Scientist: The target is a bacterial class I SAM-dependent methyltransferase: MSASPDNYRASYDRVAAEYARQFYDEMARKPFDRLMLDWLAARVADTGTICDMGCGPGQIARYLHDQGAAVGGIDFSGAMVQEAQRLHPTIPFQQGDMLALTGVASASFAGIAAFYSIIHIPRPRVVQALNELRRILLPGGALLLTFHIGTGIRQMAEWYGQPVDLDFLFFEREEMKGYLGAAGFMLDEVIERDPYVGVEVETRRAYIFGHKPADPVTEPGSLEDSDDTSG

The starting binder is a nanobody, numbered sequentially along its chain: QVQLVESGGGLVQPGGSLRLSCVDSRSSSNVVVMNWYRQAPGKERELVAALNSFGLTVYADSVKGRFTISRDNAKNTVYLQMRDLKPEDTAVYYCNLIERNSRGDDPWGQGTQVTVSS

The predicted pose of the binder on its target:
């Protein structure tokens, strides 16, 4: 059975300080990731804020902020949020559950960077998580989703000398395209790369750009109960 | 009006070289990312190389060390220098420029065919 949400949170809480030290300079060593984030930022431009979903200690949010983007971060681990706030005090961070972002209003963000944050979501709940990401996006808002390519699950019981209970899920590209479609995203680009040897865990990586459709063109006599397009 | 015009393709033998050019007739200064894509018959389009406005470059694994992306701002031109060409490089090559506030609506041109054949 996959790890429970409480075990996942507790695992990341235990490793947050060391994770922050290990990943502080991550973006400097990953030019592909920097360019993909530049691409996301260009799509969002001045239309609103980018959410770093699953932000950890905030290194991706920091990169986007340094490039001039309006950015905030959300992480399930309170300890990660504390590290992010300590390291990057001018960027807003908050605790939140990707499966139920109850503290985040609909249509709050112009873009989402979800870097390896879906990899702890059990397959039966992936569409639920993606529905929450779609909900918090503005109409036309952009998503950049990244994950490890494969079919298996990697269980981790120790990390940085701490006991953890983490499942790291791998997804095939067509599998994730299916989940995104089921969650109502339009797909824009699918890009893959090999790992940076000696820099990161040696897994093949996927990057999917998608967007939330604009609401005003939905339908003239829709199946929905109400028509809020009058104004 | 075609916004991007690719040229420089052709038929070459394995091990040969080509330089592709992409001219942006719009003369826009808001470009953030410049991409080269390719699409081989029966395959999905794939990113080959990308360049940001500060000179950062990235490449697909299959072309690293053989291809170089560059730009000439005075000519509004992005180049793809291809060396040591292989039959698997055979594809139509497309240029794409990402501007600030772009929603991904840019039209694609005809592309330029590269054929590597012995």
């Amino acid at each position: 059975m996959s790890a429970s949400p409480d075990n996942y949170r507790a695992s990341y809480d235990r490793v947050a300080a060391e994770y922050a030290r290990q990943f502080y300079d991550e973006m400097a060593r990953k030019p592909f990731d920097r360019l993909m984030l530049d691409w996301l930022a260009a799509r969002v431009a001045d239309t609103g804020t980018i959410c770093d979903m699953g932000c950890g200690p905030g290194q991706i949010a920091r990169y986007l902020h340094d490039q001039g983007a309006a950015v905030g971060g959300i992480d399930f681990s309170g300890a990660m949020v504390q590290e992010a706030q300590r390291l990057h005090p001018t960027i807003p961070f908050q605790q939140g559950d990707m499966l139920a972002l109850t503290g985040v209003a609909s249509a709050s963000f112009a873009g989402i960077a979800a870097f390896y944050s879906i990899i702890h979501i059990p397959r039966p709940r992936v569409v639920q998580a993606l529905n929450e990401l779609r909900r918090i996006l503005l109409p036309g808002g952009a998503l950049l989703l990244t994950f490890h390519i494969g079919t298996g699950i990697r269980q981790m019981a120790e990390w940085y000398g701490q006991p953890v209970d983490l499942d790291f899920l791998f997804f095939e590209r067509e599998e994730m395209k299916g989940y995104l479609g089921a969650a109502g995203f339009m797909l824009d680009e699918v890009i893959e790369r090999d790992p940076y040897v000696g820099v990161e865990v040696e897994t093949r990586r996927a990057y999917i750009f998608g967007h939330k459709p604009a609401d005003p063109v939905t339908e003239p006599g829709s199946l929905e109960d109400s028509d809020d397009t009058s104004g | 009006q075609v916004q991007l015009v690719e040229s420089g393709g052709g038929l070459v033998q394995p091990g040969g070289s080509l330089r592709l050019s992409c001219v942006d007739s719009r003369s826009s200064s808001n470009v953030v990312v410049m991409n080269w894509y390719r699409q081989a018959p029966g395959k999905e389009r794939e990113l080959v190389a990308a360049l940001n406005s500060f000179g950062l470059t990235v490449y697909a694994d299959s072309v690293k060390g053989r291809f170089t992306i560059s730009r000439d701002n005075a000519k509004n031109t992005v180049y793809l220098q291809m060396r040591d060409l292989k039959p698997e490089d055979t594809a139509v090559y497309y240029c794409n420029l990402i501007e600030r506030n772009s929603r991904g609506d840019d039209p694609w041109g005809q592309g330029t065919q590269v054929t590597v054949s012995s």

All structures and binding outcomes here are computed predictions, not laboratory measurements.

What does Asn101Trp, in the binder's CDR3, do?

Colleague: Computed binding goes down sharply, so the starting design remains the incumbent, our best so far. Asn101 makes a backbone-to-backbone hydrogen bond with target Ala42 and rests against Ala45. With tryptophan, no reliable binding arrangement emerges. The loop may be unable to accommodate so large a ring.

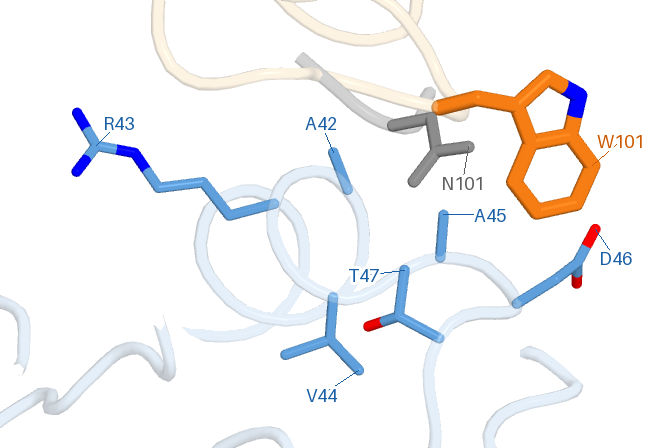
Asn101Trp is shown with the old side chain in gray, the new one in orange, and target residues Ala42 through Thr47 in blue. The close-ups each come from a single predicted structure, whose polar contacts are dashed; the text follows the consensus of the predictions, so the two can differ.

Scientist: What about Arg100Leu, next door in CDR3?

Colleague: It is predicted to be strongly deleterious. Arg100 only grazes target Ala42 and Ala45, yet the leucine mutant cannot be placed on the target with confidence. Such faint contacts do not explain the loss.

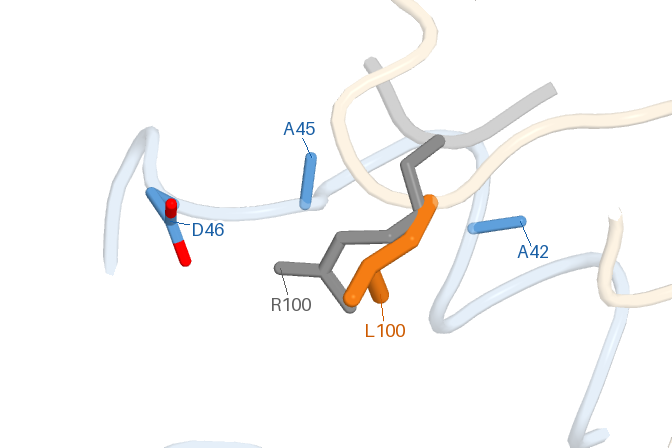
Arg100Leu is shown with target Ala42, Ala45 and Asp46.

Scientist: And Asn101Gly?

Colleague: Computed binding goes up, and this mutant becomes the incumbent. Glycine keeps the hydrogen bond to target Ala42, which needs no side chain. It gives up the contact with target Ala45, but binder Arg100 now settles there. Perhaps the loop needs a backbone turn that glycine adopts easily and asparagine tolerates.

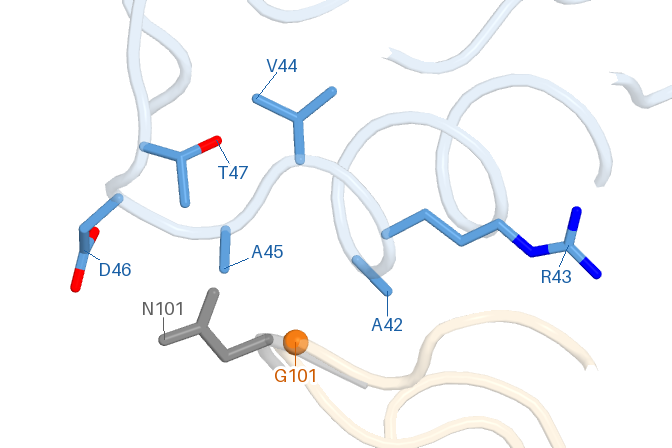
Asn101Gly is shown with target residues Ala42 through Thr47.

Scientist: How does Val33Ile, in CDR1, fare?

Colleague: It is predicted to be beneficial and is carried forward with Gly101. Isoleucine touches the same target helix residues as valine: Leu35, Asp38 and Trp39. Its extra carbon may fill that largely hydrophobic patch better while preserving the branch next to the backbone. The gain comes despite two lost contacts, binder Arg45's salt bridge to target Glu189 and binder Leu56's packing against target Pro31.

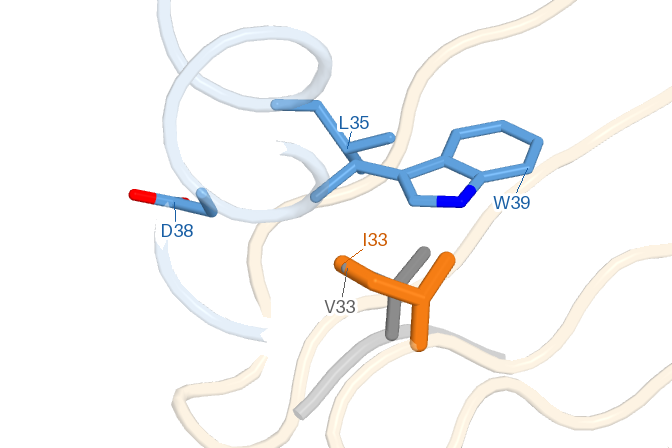
Val33Ile is shown with target Leu35, Asp38 and Trp39.

Scientist: What happens with Arg100Asn in CDR3?

Colleague: Computed binding falls far below the incumbent's. In the incumbent, Arg100 lies against target Ala45 and forms a salt bridge with Asp46. The mutant docks differently, with Asn100 hydrogen bonding to the backbone of target Asp188 and Val190 and touching Glu189. A short, neutral amide cannot replace the salt bridge, which may help hold the loop in its original place.

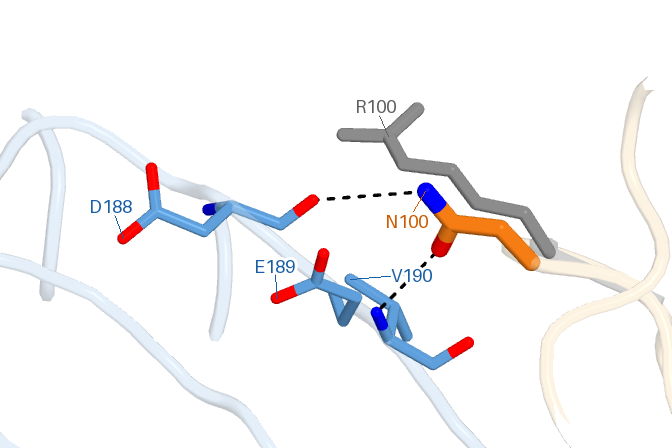
Arg100Asn is shown with target Asp188, Glu189 and Val190.

Scientist: And Asn35Tyr, in CDR1?

Colleague: That mutation is predicted to be deleterious, so Asn35 stays. Both side chains lie against target Trp39, and binder Arg45 even gains a salt bridge to target Glu189 and a hydrogen bond to the backbone of Asp188. The contacts leave the decline unexplained, and they show that added interactions need not mean a better design.

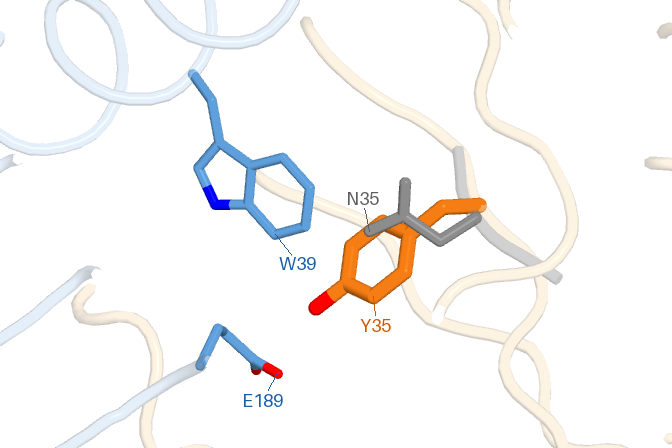
Asn35Tyr is shown with target Trp39 and Glu189.

Scientist: What does Arg100Pro do in CDR3?

Colleague: It causes a large drop in computed binding. Arginine's contacts with target Ala45 and Asp46 disappear, and the nanobody takes up another orientation in which proline just brushes target Glu192. Proline removes the positive charge and restricts the backbone, and either effect could contribute.

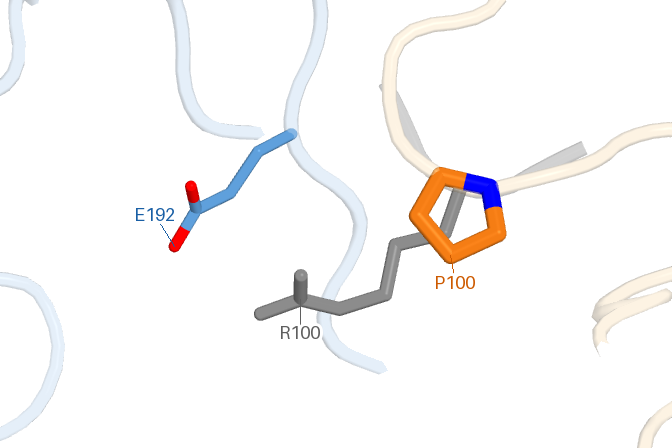
Arg100Pro is shown with target Glu192.

Scientist: How about Leu56Val, in CDR2?

Colleague: Computed binding goes down, and the incumbent stands. Leu56 rests against target Arg34 and Leu35, whereas valine contacts Pro31 instead. Binder Arg45 regains its salt bridge to target Glu189, but that does not make up the difference. The shorter side chain probably covers this stretch of helix less well.

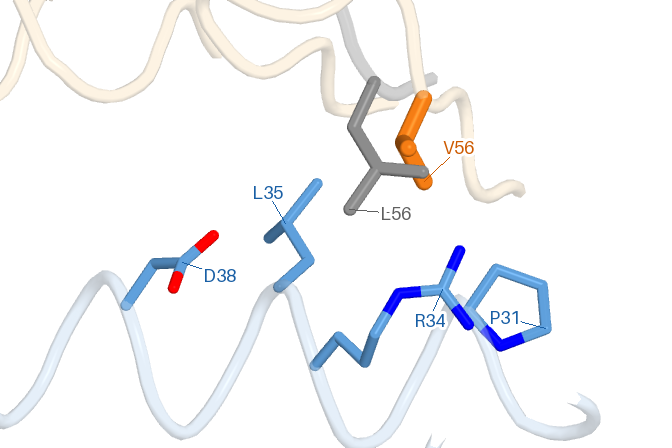
Leu56Val is shown with target Pro31, Arg34, Leu35 and Asp38.

Scientist: What comes of Gly101Ser in CDR3?

Colleague: The prediction is strongly deleterious. The binder shifts, and Ser101 hydrogen bonds to target Arg204 in place of glycine's backbone bond to Ala42. Binder Asn35, Tyr37 and Arg100 also lose interactions with target Trp39, Glu189 and Ala45, respectively. Serine is smaller than the original asparagine, so size alone is an unlikely cause. A turn that suits glycine and asparagine better than serine or tryptophan would fit all these results.

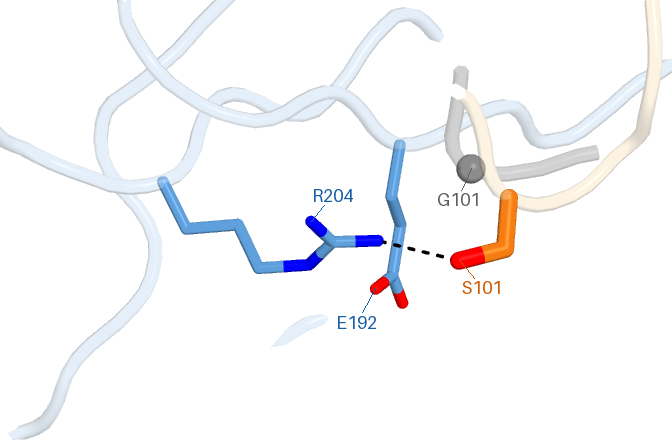
Gly101Ser is shown with target Glu192 and Arg204.

Scientist: And Leu56Gln, in CDR2?

Colleague: Computed binding drops steeply. Where leucine sits against target Arg34 and Leu35, glutamine only skims Arg34, Asp38 and Tyr63. Binder Asn35 also loses its contact with target Trp39. Taken with the valine mutant, this suggests that the position needs both reach and hydrophobic character.

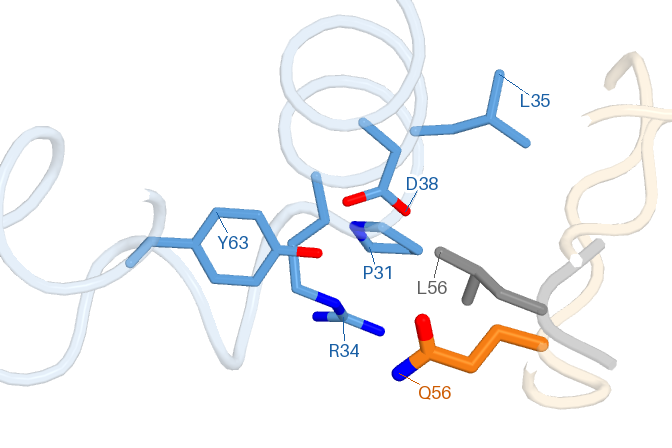
Leu56Gln is shown with target Pro31, Arg34, Leu35, Asp38 and Tyr63.

Scientist: What is the effect of Gly104Ile, in CDR3?

Colleague: It is predicted to be highly deleterious. Gly104 has only a marginal contact with target Arg43. Isoleucine lies against target Phe32 and Arg193, but with the binder displaced. A bulky, branched residue may prevent a loop shape that glycine allows, outweighing the new packing.

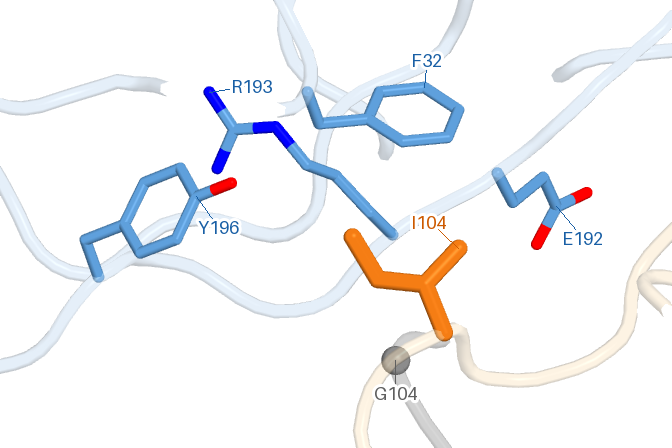
Gly104Ile is shown with target Phe32, Glu192, Arg193 and Tyr196.

Scientist: What does Arg100Leu do now that Ile33 and Gly101 are present?

Colleague: Computed binding again goes down sharply. Arg100 in this background touches target Ala45 and pairs with Asp46, and replacing it leaves no dependable model of the complex. Leucine could mimic part of arginine's hydrocarbon stem, but like asparagine and proline it lacks the length and charge that seem to matter here.

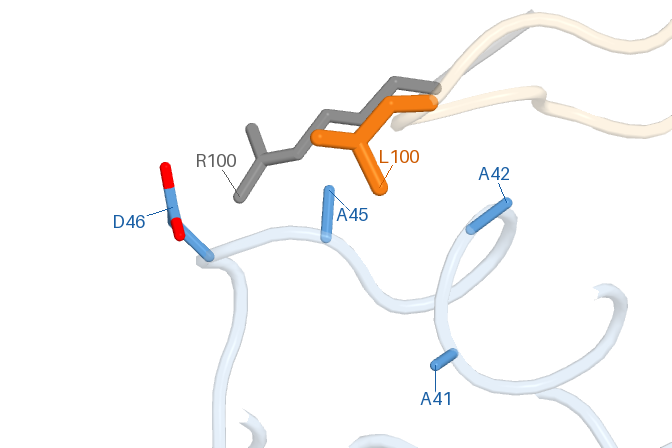
Arg100Leu is shown with target Ala41, Ala42, Ala45 and Asp46.

Scientist: And Ile33Leu, in CDR1?

Colleague: A large loss of binding is predicted, so Ile33 is retained. Leucine still touches target Leu35 and Trp39 but no longer Asp38. Binder Asn35 loses its packing against Trp39, while binder Arg103 gains a hydrogen bond to target Thr47. Leucine and isoleucine are the same size, so shape is the likely issue. Valine and isoleucine both branch at the beta carbon, whereas leucine branches farther out.

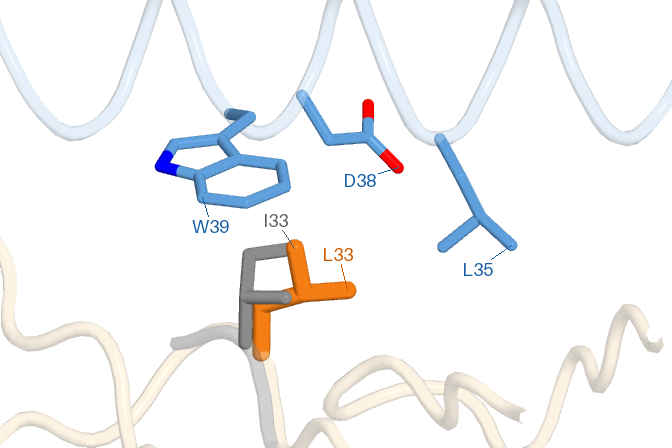
Ile33Leu is shown with target Leu35, Asp38 and Trp39.

Scientist: How does Ile98Pro, near the base of CDR3, turn out?

Colleague: It is predicted to be severely deleterious. Ile98 presses against target Trp39, and with proline the binder's placement becomes uncertain. The mutation may both remove hydrophobic cover from that ring and distort the backbone leading into the loop, since proline has no amide hydrogen to donate.

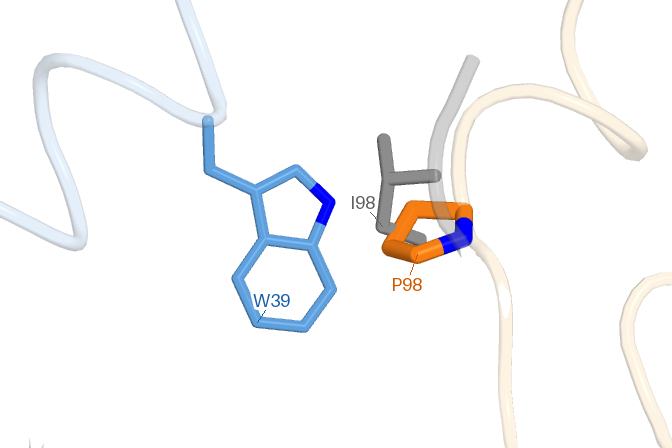
Ile98Pro is shown with target Trp39.

Scientist: What about Phe54Tyr, in CDR2?

Colleague: Computed binding rises, making this the new incumbent. Phenylalanine scarcely reaches target Gln67, whereas tyrosine hydrogen bonds to target Asp38 and Tyr63. Binder Leu56 also recovers its contact with target Pro31. The added hydroxyl plausibly lets an underused ring engage nearby polar groups.

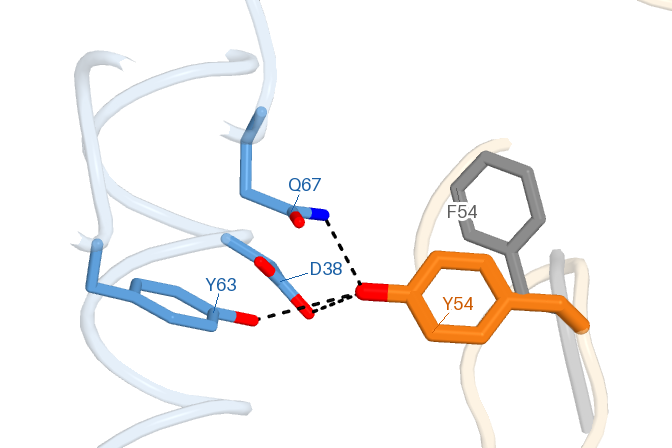
Phe54Tyr is shown with target Asp38, Tyr63 and Gln67.

Scientist: And Leu51Ile, in the same loop?

Colleague: It is predicted to be beneficial and joins the incumbent. Either residue makes only glancing contact with target Leu35, so the direct contacts do not explain the gain. Elsewhere, binder Ile33 picks up packing against target Asp38, a contact that comes and goes between models, and binder Asp106 gains a salt bridge to target Arg43. The effect may be indirect, through how the loops sit.

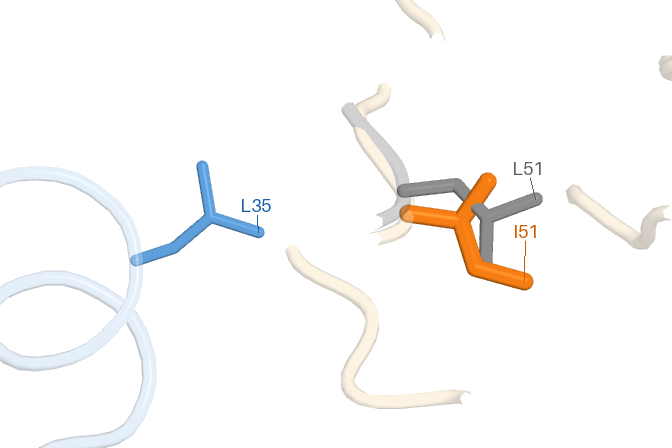
Leu51Ile is shown with target Leu35.

Scientist: What does Asn52Tyr, also in CDR2, do?

Colleague: Computed binding goes down heavily, and the mutation is dropped. Asn52 hydrogen bonds to target Asp38, while the tyrosine mutant yields no trustworthy docked structure. A large ring probably cannot fit where the compact amide meets the helix.

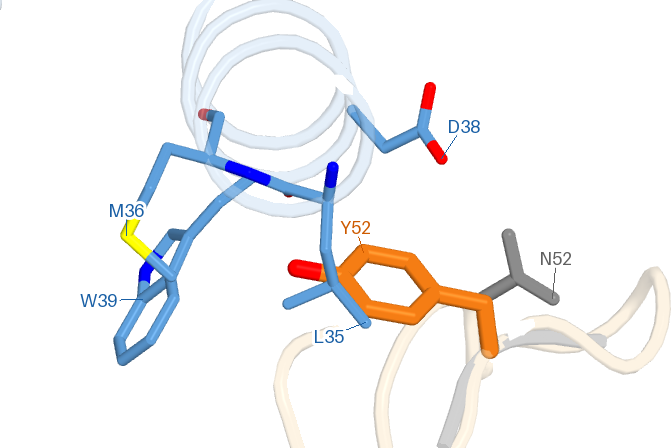
Asn52Tyr is shown with target Leu35, Met36, Asp38 and Trp39.

Scientist: Which design is best overall?

Colleague: The Val33Ile/Leu51Ile/Phe54Tyr/Asn101Gly mutant, which has a confidently modelled interface and far better predicted binding than the start. Its sequence is: QVQLVESGGGLVQPGGSLRLSCVDSRSSSNVVIMNWYRQAPGKERELVAAINSYGLTVYADSVKGRFTISRDNAKNTVYLQMRDLKPEDTAVYYCNLIERGSRGDDPWGQGTQVTVSS

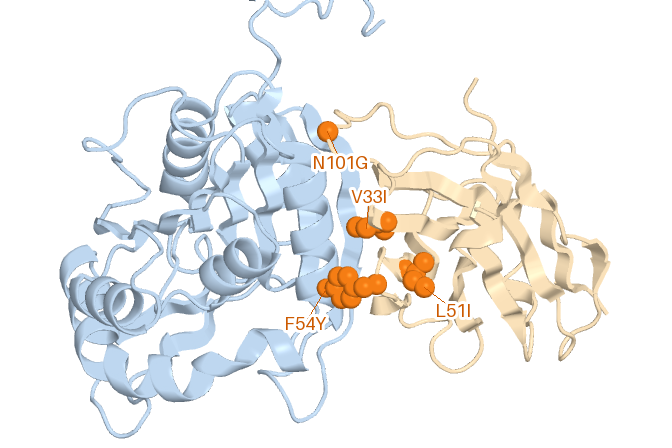
The whole final complex is shown with the target in pale blue, the binder in pale orange, and the side chains that differ from the start as orange spheres.

Scientist: What does this target want from a binder?

Colleague: The predictions favor closely fitted hydrophobic side chains along the target helix bearing Leu35, Asp38 and Trp39. On the binder, that means a beta-branched residue at 33, preferably isoleucine, with leucine at 56 and isoleucine at 98. Isoleucine is also favored at 51, although it hardly touches the target. Polar binder residues complete this patch: Asn35 lies against target Trp39, Asn52 bonds to target Asp38, and Tyr54 keeps its bond to target Tyr63 in the final model.

In CDR3, they favor a long, positive arginine at 100 for target Ala45 and Asp46, glycine at 101 with its backbone bond to target Ala42, and glycine at 104. The binder's framework takes part too, with Tyr37, Glu44, Leu47 and Asp61 meeting target Glu189, Arg173, Ile191 and Arg204, respectively, though no mutant tests those contacts.

The predictions disfavor large aromatic rings at binder positions 35, 52 and 101, proline at 98, uncharged replacements for Arg100, and a shorter or polar residue at 56. Even modest changes such as Ile33Leu and Gly101Ser carry a large computed cost, and none of the mutants that move the binder to a new position improves its predicted binding.